Nanobody designs against ADP-ribosylation/Crystallin J1 from Rhodococcus sp. AW25M09

Target sequence: MRATTLPHGLDVGAAVATTAGRLRADCVIHTVGPRYSPHEDRSELLRSCYARSLALAASMNLKSIAFPLISGGSYGWPMHDAVTQQVVAVKAARPSVELVMLVAYSRESADLTRRLVG

Starting nanobody, numbered sequentially along the chain: EVQLQASGGGLVQAGGSLRLSCAASRSISGILHGGWYRQAPGKQRELVASILDGGGTVYPDSVKGRFAISRDNAENTVYLQMNSLKPEDTAVYYCNTVLDYNKSFWGQGTQVTVSS

Predicted structure:
Amino acid sequence: MRATTLPHGLDVGAAVATTAGRLRADCVIHTVGPRYSPHEDRSELLRSCYARSLALAASMNLKSIAFPLISGGSYGWPMHDAVTQQVVAVKAARPSVELVMLVAYSRESADLTRRLVG
Amino acid sequence: EVQLQASGGGLVQAGGSLRLSCAASRSISGILHGGWYRQAPGKQRELVASILDGGGTVYPDSVKGRFAISRDNAENTVYLQMNSLKPEDTAVYYCNTVLDYNKSFWGQGTQVTVSS
């Protein structure tokens, strides 16, 4: 889900689906995560990335979706905040997709994610 | 329209304690997240505590073991207990609530000042 090259014209918080090419998945959903801001709350935009991707997956009748930690790393979101937003956003979306996978890239983020998901 | 009222800030000496409250103006259902953030002048806003509907809590290392978040669903209030306060905890503290369907609300800030 995290893209190093964003589709042309895609607004922050929006999502579009493309074919997966050579990936072992039915499709790839592209979304634009917000950079972290010291002066502006962009949490709603970050949560929109998850919500819109889940809605798109449901409309395409996908059975599963996997998410990285959107806006982590070079986009500057502190890890604890980013994981909180991710879990909150998935819960708030009340997804109909059968399986939502939250892929963690460190033991620390995995432990925190597991504690929040419950 | 729901409004969040943050209160409990003030001036306290290092080592002291404060308890912040974030009360909703009316009963609301579907609370998924109660959060406390802080921002000192010239610094980034940062999350200091979160509590989710299942009871799971999040604290950054800077406050872990000193701050405790809790909530009282019957009173629509989220609390932040702050112990062992340090001068670096000086900031404006803001509360936030996220509901079902990604609806969110922010309280006005409450100033916390910790003197040495």

All structures and outcomes here are computed by a structural model and, though plausible, have not been verified by measurement.

Mutant 1. V98A shortens the binder's CDR3 Val98, which packs against target Arg47 and Val88. The mutant underperforms the starting design in silico and has no reliable pose. A lone methyl probably leaves the space between those residues underfilled.

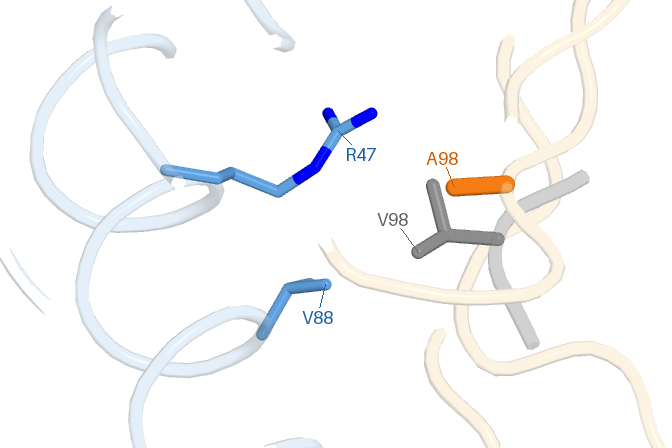
V98A beside target Arg47 and Val88, with the old side chain gray, the new one orange and the target blue. In every panel, a dashed line is a polar contact in that particular model; a bond that most other predictions lack is treated as absent in the text.

Mutant 2. V98I/N102F enlarges Val98 and replaces CDR3 Asn102, which hydrogen-bonds to and rests on target Arg47. In silico, the pair underperforms, and the model cannot place the binder with confidence. Crowding or the loss of the hydrogen bond could be responsible, but this mutant does not separate the swaps.

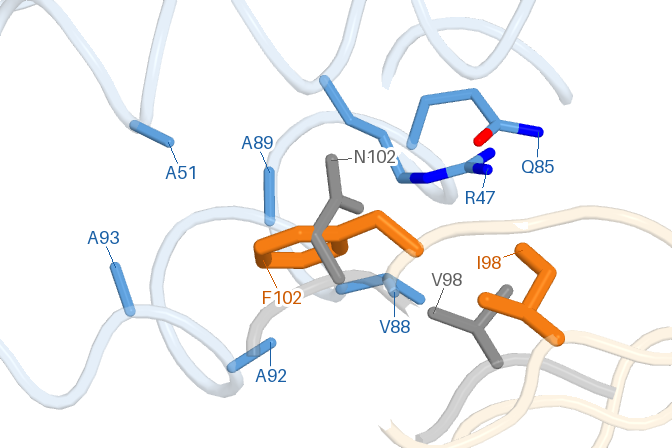
V98I/N102F with nearby target residues, including Arg47, Val88 and Ala92.

Mutant 3. L52K/V58L alters CDR2, where Leu52 lies against target Val87, Val88 and Leu116, and Val58 against target His80, Leu112 and Leu116. It underperforms by a wide margin in silico, with no dependable pose. Lysine is the likelier cause, since it brings a charge onto a largely nonpolar patch.

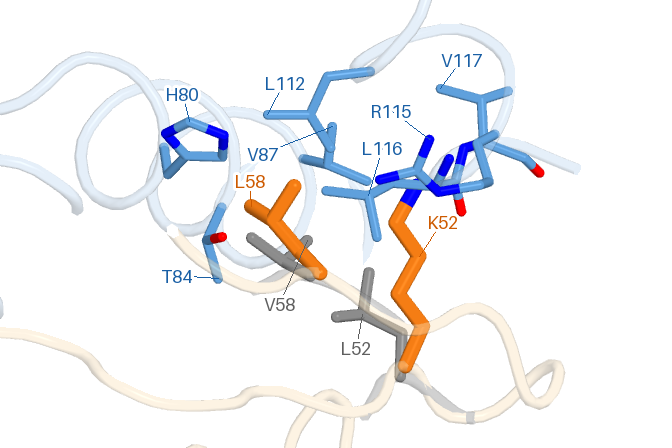
L52K/V58L laid onto the earlier design's pose, near target His80, Val87, Leu112 and Leu116.

Mutant 4. V98I alone adds a carbon to the valine that meets target Arg47 and Val88. The mutant performs about level with the working design in silico and is not kept. Ile98 touches the same residues, so the site appears to have room for it, which points to Phe102 as the trouble in mutant 2.

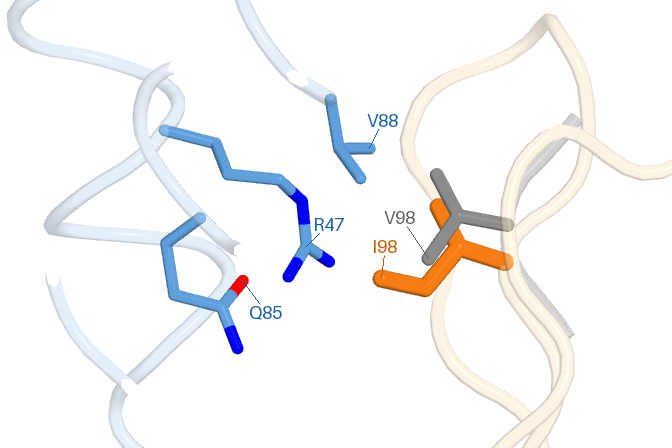
V98I with target Arg47, Gln85 and Val88.

Mutant 5. Y59T replaces CDR2 Tyr59, whose backbone hydrogen-bonds to target His80. The in silico result is essentially unchanged, and tyrosine stays. Thr59 only grazes His80, while binder Ser104 gains a hydrogen bond to target Ser43. The tyrosine ring seems to contribute little.

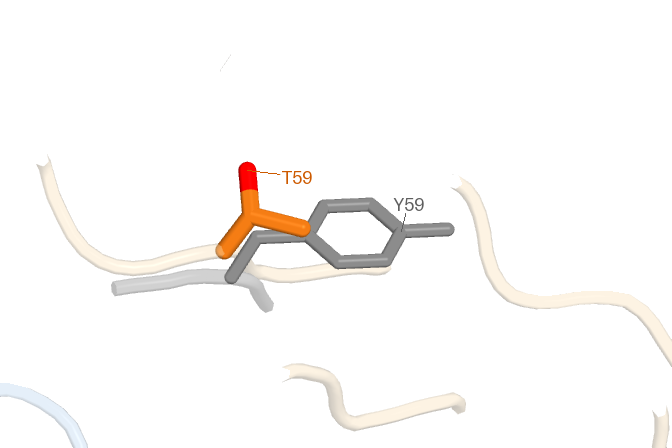
Y59T, with no target residue close enough to be drawn.

Mutant 6. V58L/K103R lengthens Val58, which sits on target His80, Leu112 and Leu116, and exchanges CDR3 Lys103, which has no lasting target contact. This mutant outperforms in silico and becomes the working design. Leu58 keeps the same partners and may fill their surface better, while Arg103 makes no steady contact either. Binder Tyr101 gains a backbone hydrogen bond to target Arg47 and packs on Arg47 and Ser48, as binder Asn102 stops packing on Arg47. Neither swap can take sole credit, though the result strengthens the case against Lys52 in mutant 3.

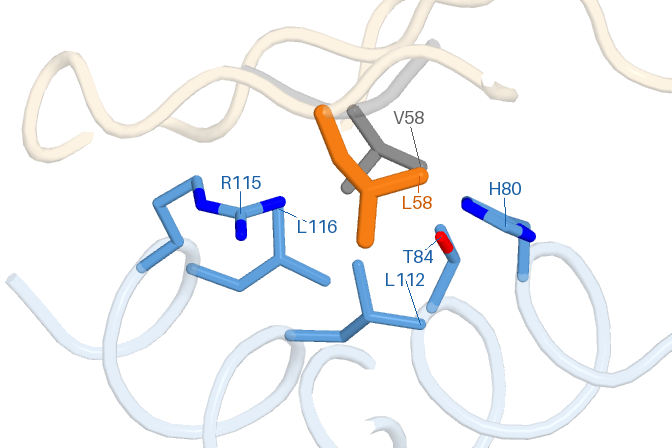
V58L among target His80, Thr84, Leu112, Arg115 and Leu116.

Mutant 7. L52Y/T57D changes Leu52, now against target Val87, Val88, Lys91 and Leu116, and CDR2 Thr57, which just brushes target Arg115 and Leu116. The pair underperforms heavily in silico and yields no trustworthy pose. Tyrosine may be too large and polar for the leucine's site, although the aspartate could also be at fault.

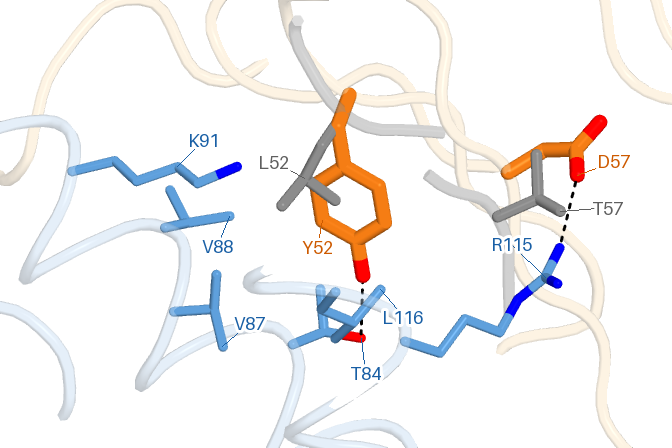
L52Y/T57D near target Val87, Val88, Lys91, Arg115 and Leu116.

Mutant 8. D53E/G56W/Y59H falls entirely in CDR2. Asp53 forms a salt bridge with target Lys91, Gly56 skims target Arg115 and Leu116, and the Tyr59 backbone bonds to target His80. In silico, the mutant underperforms severely, and its placement is uncertain. Fitting tryptophan into a glycine's space could distort the loop, but the other swaps cannot be excluded.

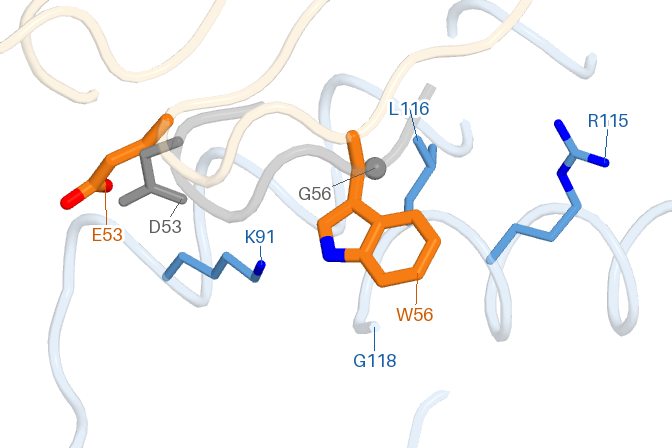
D53E and G56W near target Lys91, Arg115 and Leu116.

Mutant 9. G56P/V98I revisits Gly56, at the edge of target Arg115 and Leu116, and Val98, on target Arg47 and Val88. It outperforms the working design in silico, and both swaps are carried forward. Pro56 packs on Leu116, and Ile98 retains the valine's partners. Binder Leu32 reaches target Val88, binder Tyr37 moves its hydrogen bond from target Gln85 to Asp81, and the salt bridge from binder Asp53 to target Lys91 is lost. Because V98I was neutral on the starting design, proline is the likelier contributor, perhaps by stiffening the loop while adding a compact nonpolar contact.

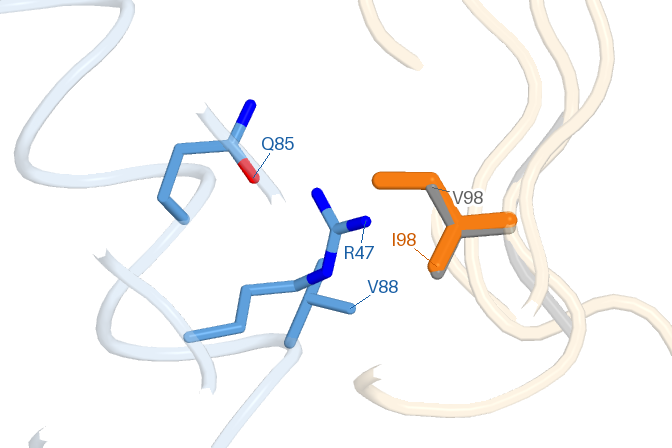
V98I beside target Arg47, Gln85 and Val88.

Mutant 10. L32E/N102L/S104T changes CDR1 Leu32, on target Val88 and Ala92, along with CDR3 Asn102, now on target Glu44, and Ser104, hydrogen-bonded to target Arg47. The combination underperforms sharply in silico. Glu32 keeps only Ala92. Leu102 bonds to Arg47 through its backbone and packs on target Arg47, Val88, Ala89 and Ala92, while binder Tyr101 loses its hold on target Arg47 and Ser48. Thr104 still bonds to Arg47, and it packs on Glu44 and makes a backbone hydrogen bond to it. These contacts do not explain so large a drop.

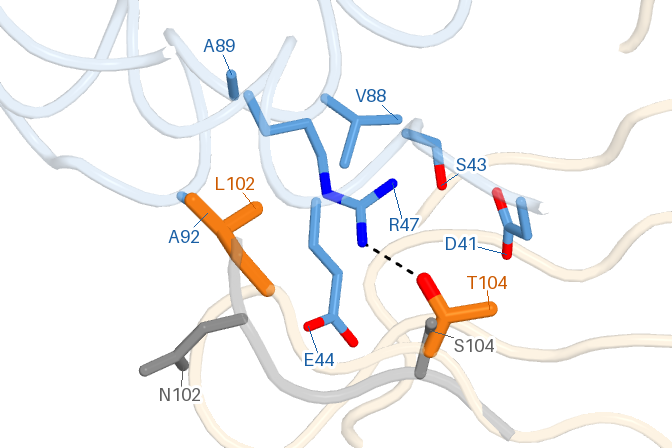
N102L and S104T, with the old binder laid onto the new pose, near target Glu44, Arg47, Val88 and Ala92.

Mutant 11. L32E/G54D/N102L repeats the swaps at Leu32 (on target Val88 and Ala92) and Asn102 (on target Glu44), and changes CDR2 Gly54, which makes no stable contact. This combination outperforms in silico and becomes the working design. Asp54 packs against target Lys91 and forms a salt bridge with it. Glu32, Leu102 and Tyr101 behave as in mutant 10, with the leucine covering a nonpolar stretch of target helix. Binder Ser104 adds hydrogen bonds to target Asp41 and Ser43, and a backbone one to Glu44. The contrast with mutant 10 suggests that Asp54 helps, that Thr104 hurts, or both.

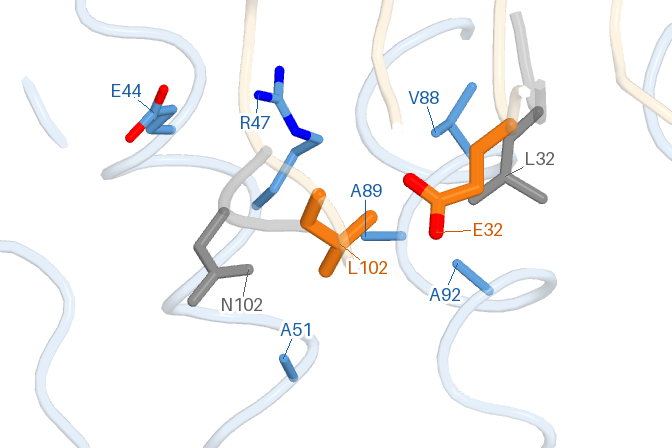
L32E and N102L near target Glu44, Arg47, Val88, Ala89 and Ala92.

Mutant 12. L58R replaces the leucine lying on target His80, Leu112 and Leu116. It underperforms badly in silico, and no convincing pose emerges. A long, charged side chain probably suits this mostly hydrophobic site poorly, particularly with target Arg115 nearby.

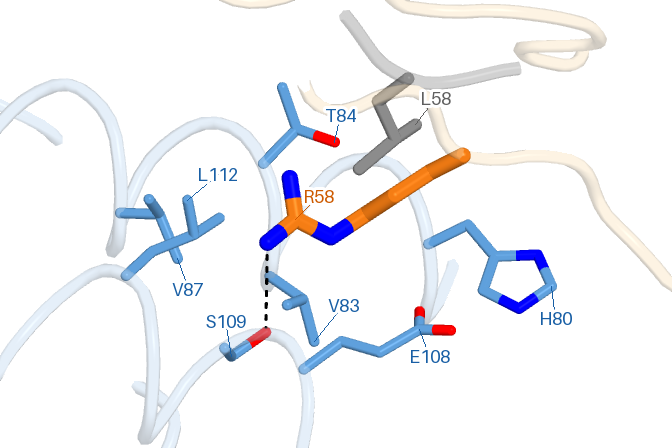
L58R with surrounding target residues, including His80, Thr84, Glu108 and Leu112.

Mutant 13. H33A trims CDR1 His33, which packs against target Thr84 and Val88. The mutant outperforms in silico and is adopted as the working design. Ala33 still touches Val88, while binder Ser50 now packs on Thr84 and hydrogen-bonds to it. The backbone of binder Tyr59 bonds to target His80 again, and binder Tyr37 lets go of target Asp81. Removing the ring may allow CDR2 to settle closer to the helix.

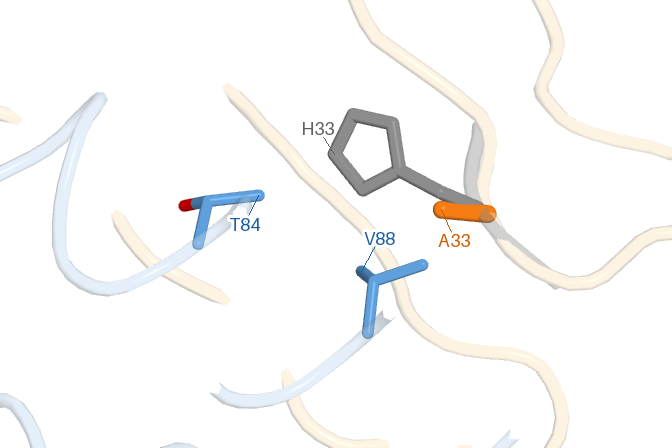
H33A opposite target Thr84 and Val88.

Mutant 14. S50T adds a methyl to CDR2 Ser50, which packs on and hydrogen-bonds to target Thr84. In silico it roughly matches the working design, so serine remains. Thr50 keeps the packing without the hydrogen bond, suggesting that the bond is dispensable or that the methyl compensates.

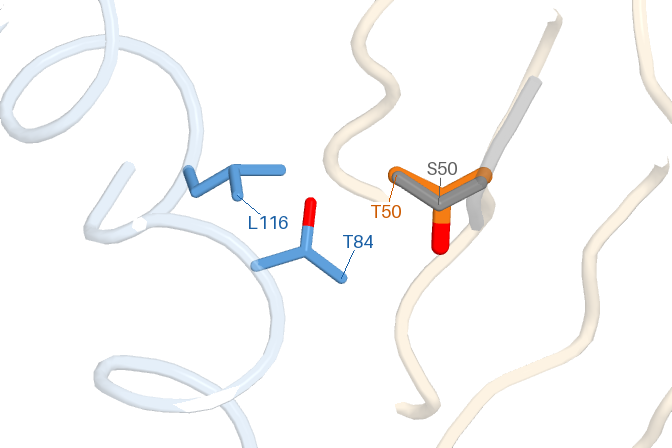
S50T with target Thr84 and Leu116.

Mutant 15. L58I/R103T/S104H changes Leu58, now on target His80, Leu112, Arg115 and Leu116, and Arg103, in faint contact with target Glu44 and Arg47. It also replaces Ser104, which hydrogen-bonds to target Asp41, Ser43 and Arg47 and meets Glu44 through packing and a backbone bond. The mutant underperforms greatly in silico, without a settled pose. Histidine may not fit the serine's close polar surroundings, but no swap is isolated here.

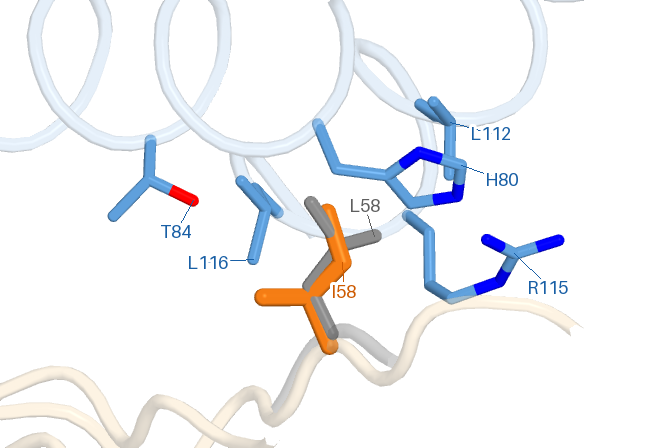
L58I near target His80, Thr84, Leu112, Arg115 and Leu116.

Mutant 16. E32M/D54R replaces Glu32, on target Ala92, and Asp54, the salt-bridge partner of target Lys91. In silico, it underperforms by a long way. Met32 packs on Lys91 and Ala92, but Arg54 finds no steady partner. Binder Ala33, Ser50 and Leu52 lose their packing on target Val88, Thr84 and Val87, respectively, while the framework gains contacts with target Tyr36 and Gln85. Reversing the charge beside Lys91 is the likely cause, though the methionine may share the blame.

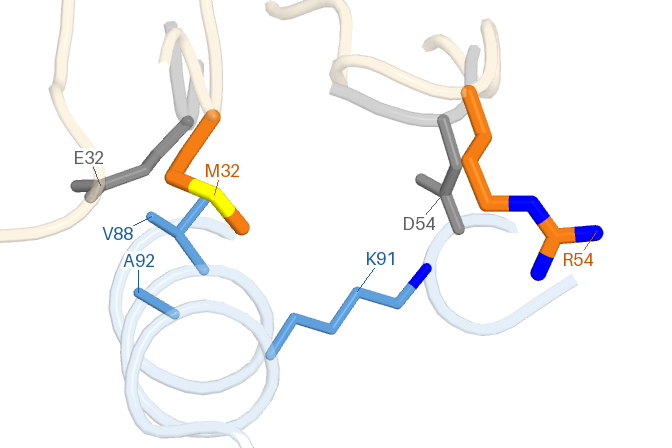
E32M/D54R near target Val88, Lys91 and Ala92.

Mutant 17. L58I alone moves the branch point of the side chain that rests on target His80, Leu112, Arg115 and Leu116. The mutant underperforms in silico. Ile58 keeps all of these but Arg115. Binder Ser50 loses target Thr84 and binder Ala33 loses target Val88, while framework Gln44 picks up target Tyr36. Branching next to the backbone may seat the binder less snugly, consistent with leucine displacing valine in mutant 6. The drop is smaller than in mutant 15, implicating R103T or S104H there as well.

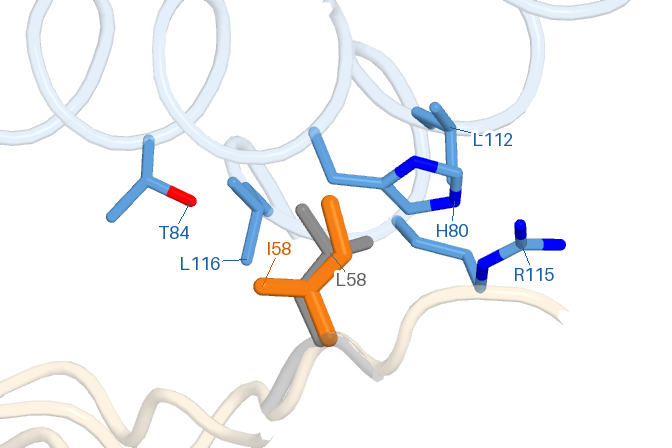
L58I against target His80, Thr84, Leu112, Arg115 and Leu116.

The best design overall is mutant 13, which carries L32E/H33A/G54D/G56P/V58L/V98I/N102L/K103R. It far outperforms the starting design in silico and has a confidently predicted interface.

Final sequence: EVQLQASGGGLVQAGGSLRLSCAASRSISGIEAGGWYRQAPGKQRELVASILDDGPTLYPDSVKGRFAISRDNAENTVYLQMNSLKPEDTAVYYCNTILDYLRSFWGQGTQVTVSS

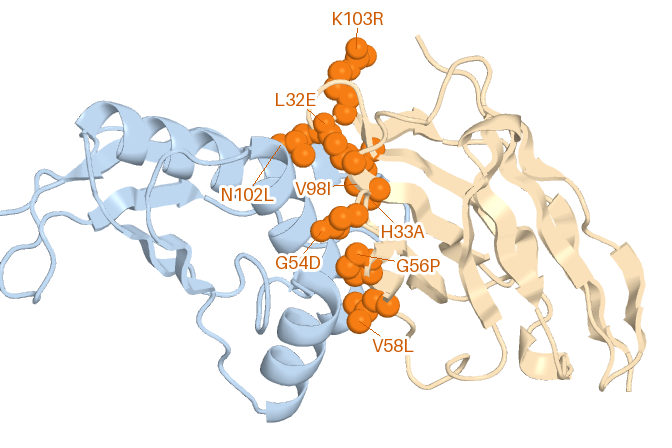
The whole final complex, with the target pale blue, the binder pale orange and the side chains that differ from the start as orange spheres.

The predictions favor aliphatic side chains over the target's helices. Binder Leu52 covers target Val87, Val88 and Leu116, and binder Leu58 covers target His80, Leu112, Arg115 and Leu116, with compact Pro56 also on Leu116. In CDR3, valine or isoleucine suits position 98 against target Arg47 and Val88, while Leu102 extends the packing to target Ala89 and Ala92. Small residues are favored near target Thr84: alanine at binder position 33, and serine or threonine at 50.

Around this core, the predictions favor an acidic residue at binder position 54 facing target Lys91, and serine at 104 among target Asp41, Ser43, Glu44 and Arg47. The framework supports the interface, with binder Arg45 on target Tyr36 and Ser37, Leu47 on target His80 and Asp81, and Trp106 on target Asp41.

The clearest swaps to avoid, each tested alone, are alanine at binder position 98 and arginine or isoleucine at 58. Lysine or tyrosine at 52, arginine at 54, tryptophan at 56, phenylalanine at 102, and threonine or histidine at 104 also appear disfavored in the predictions, though each was tested only alongside other swaps.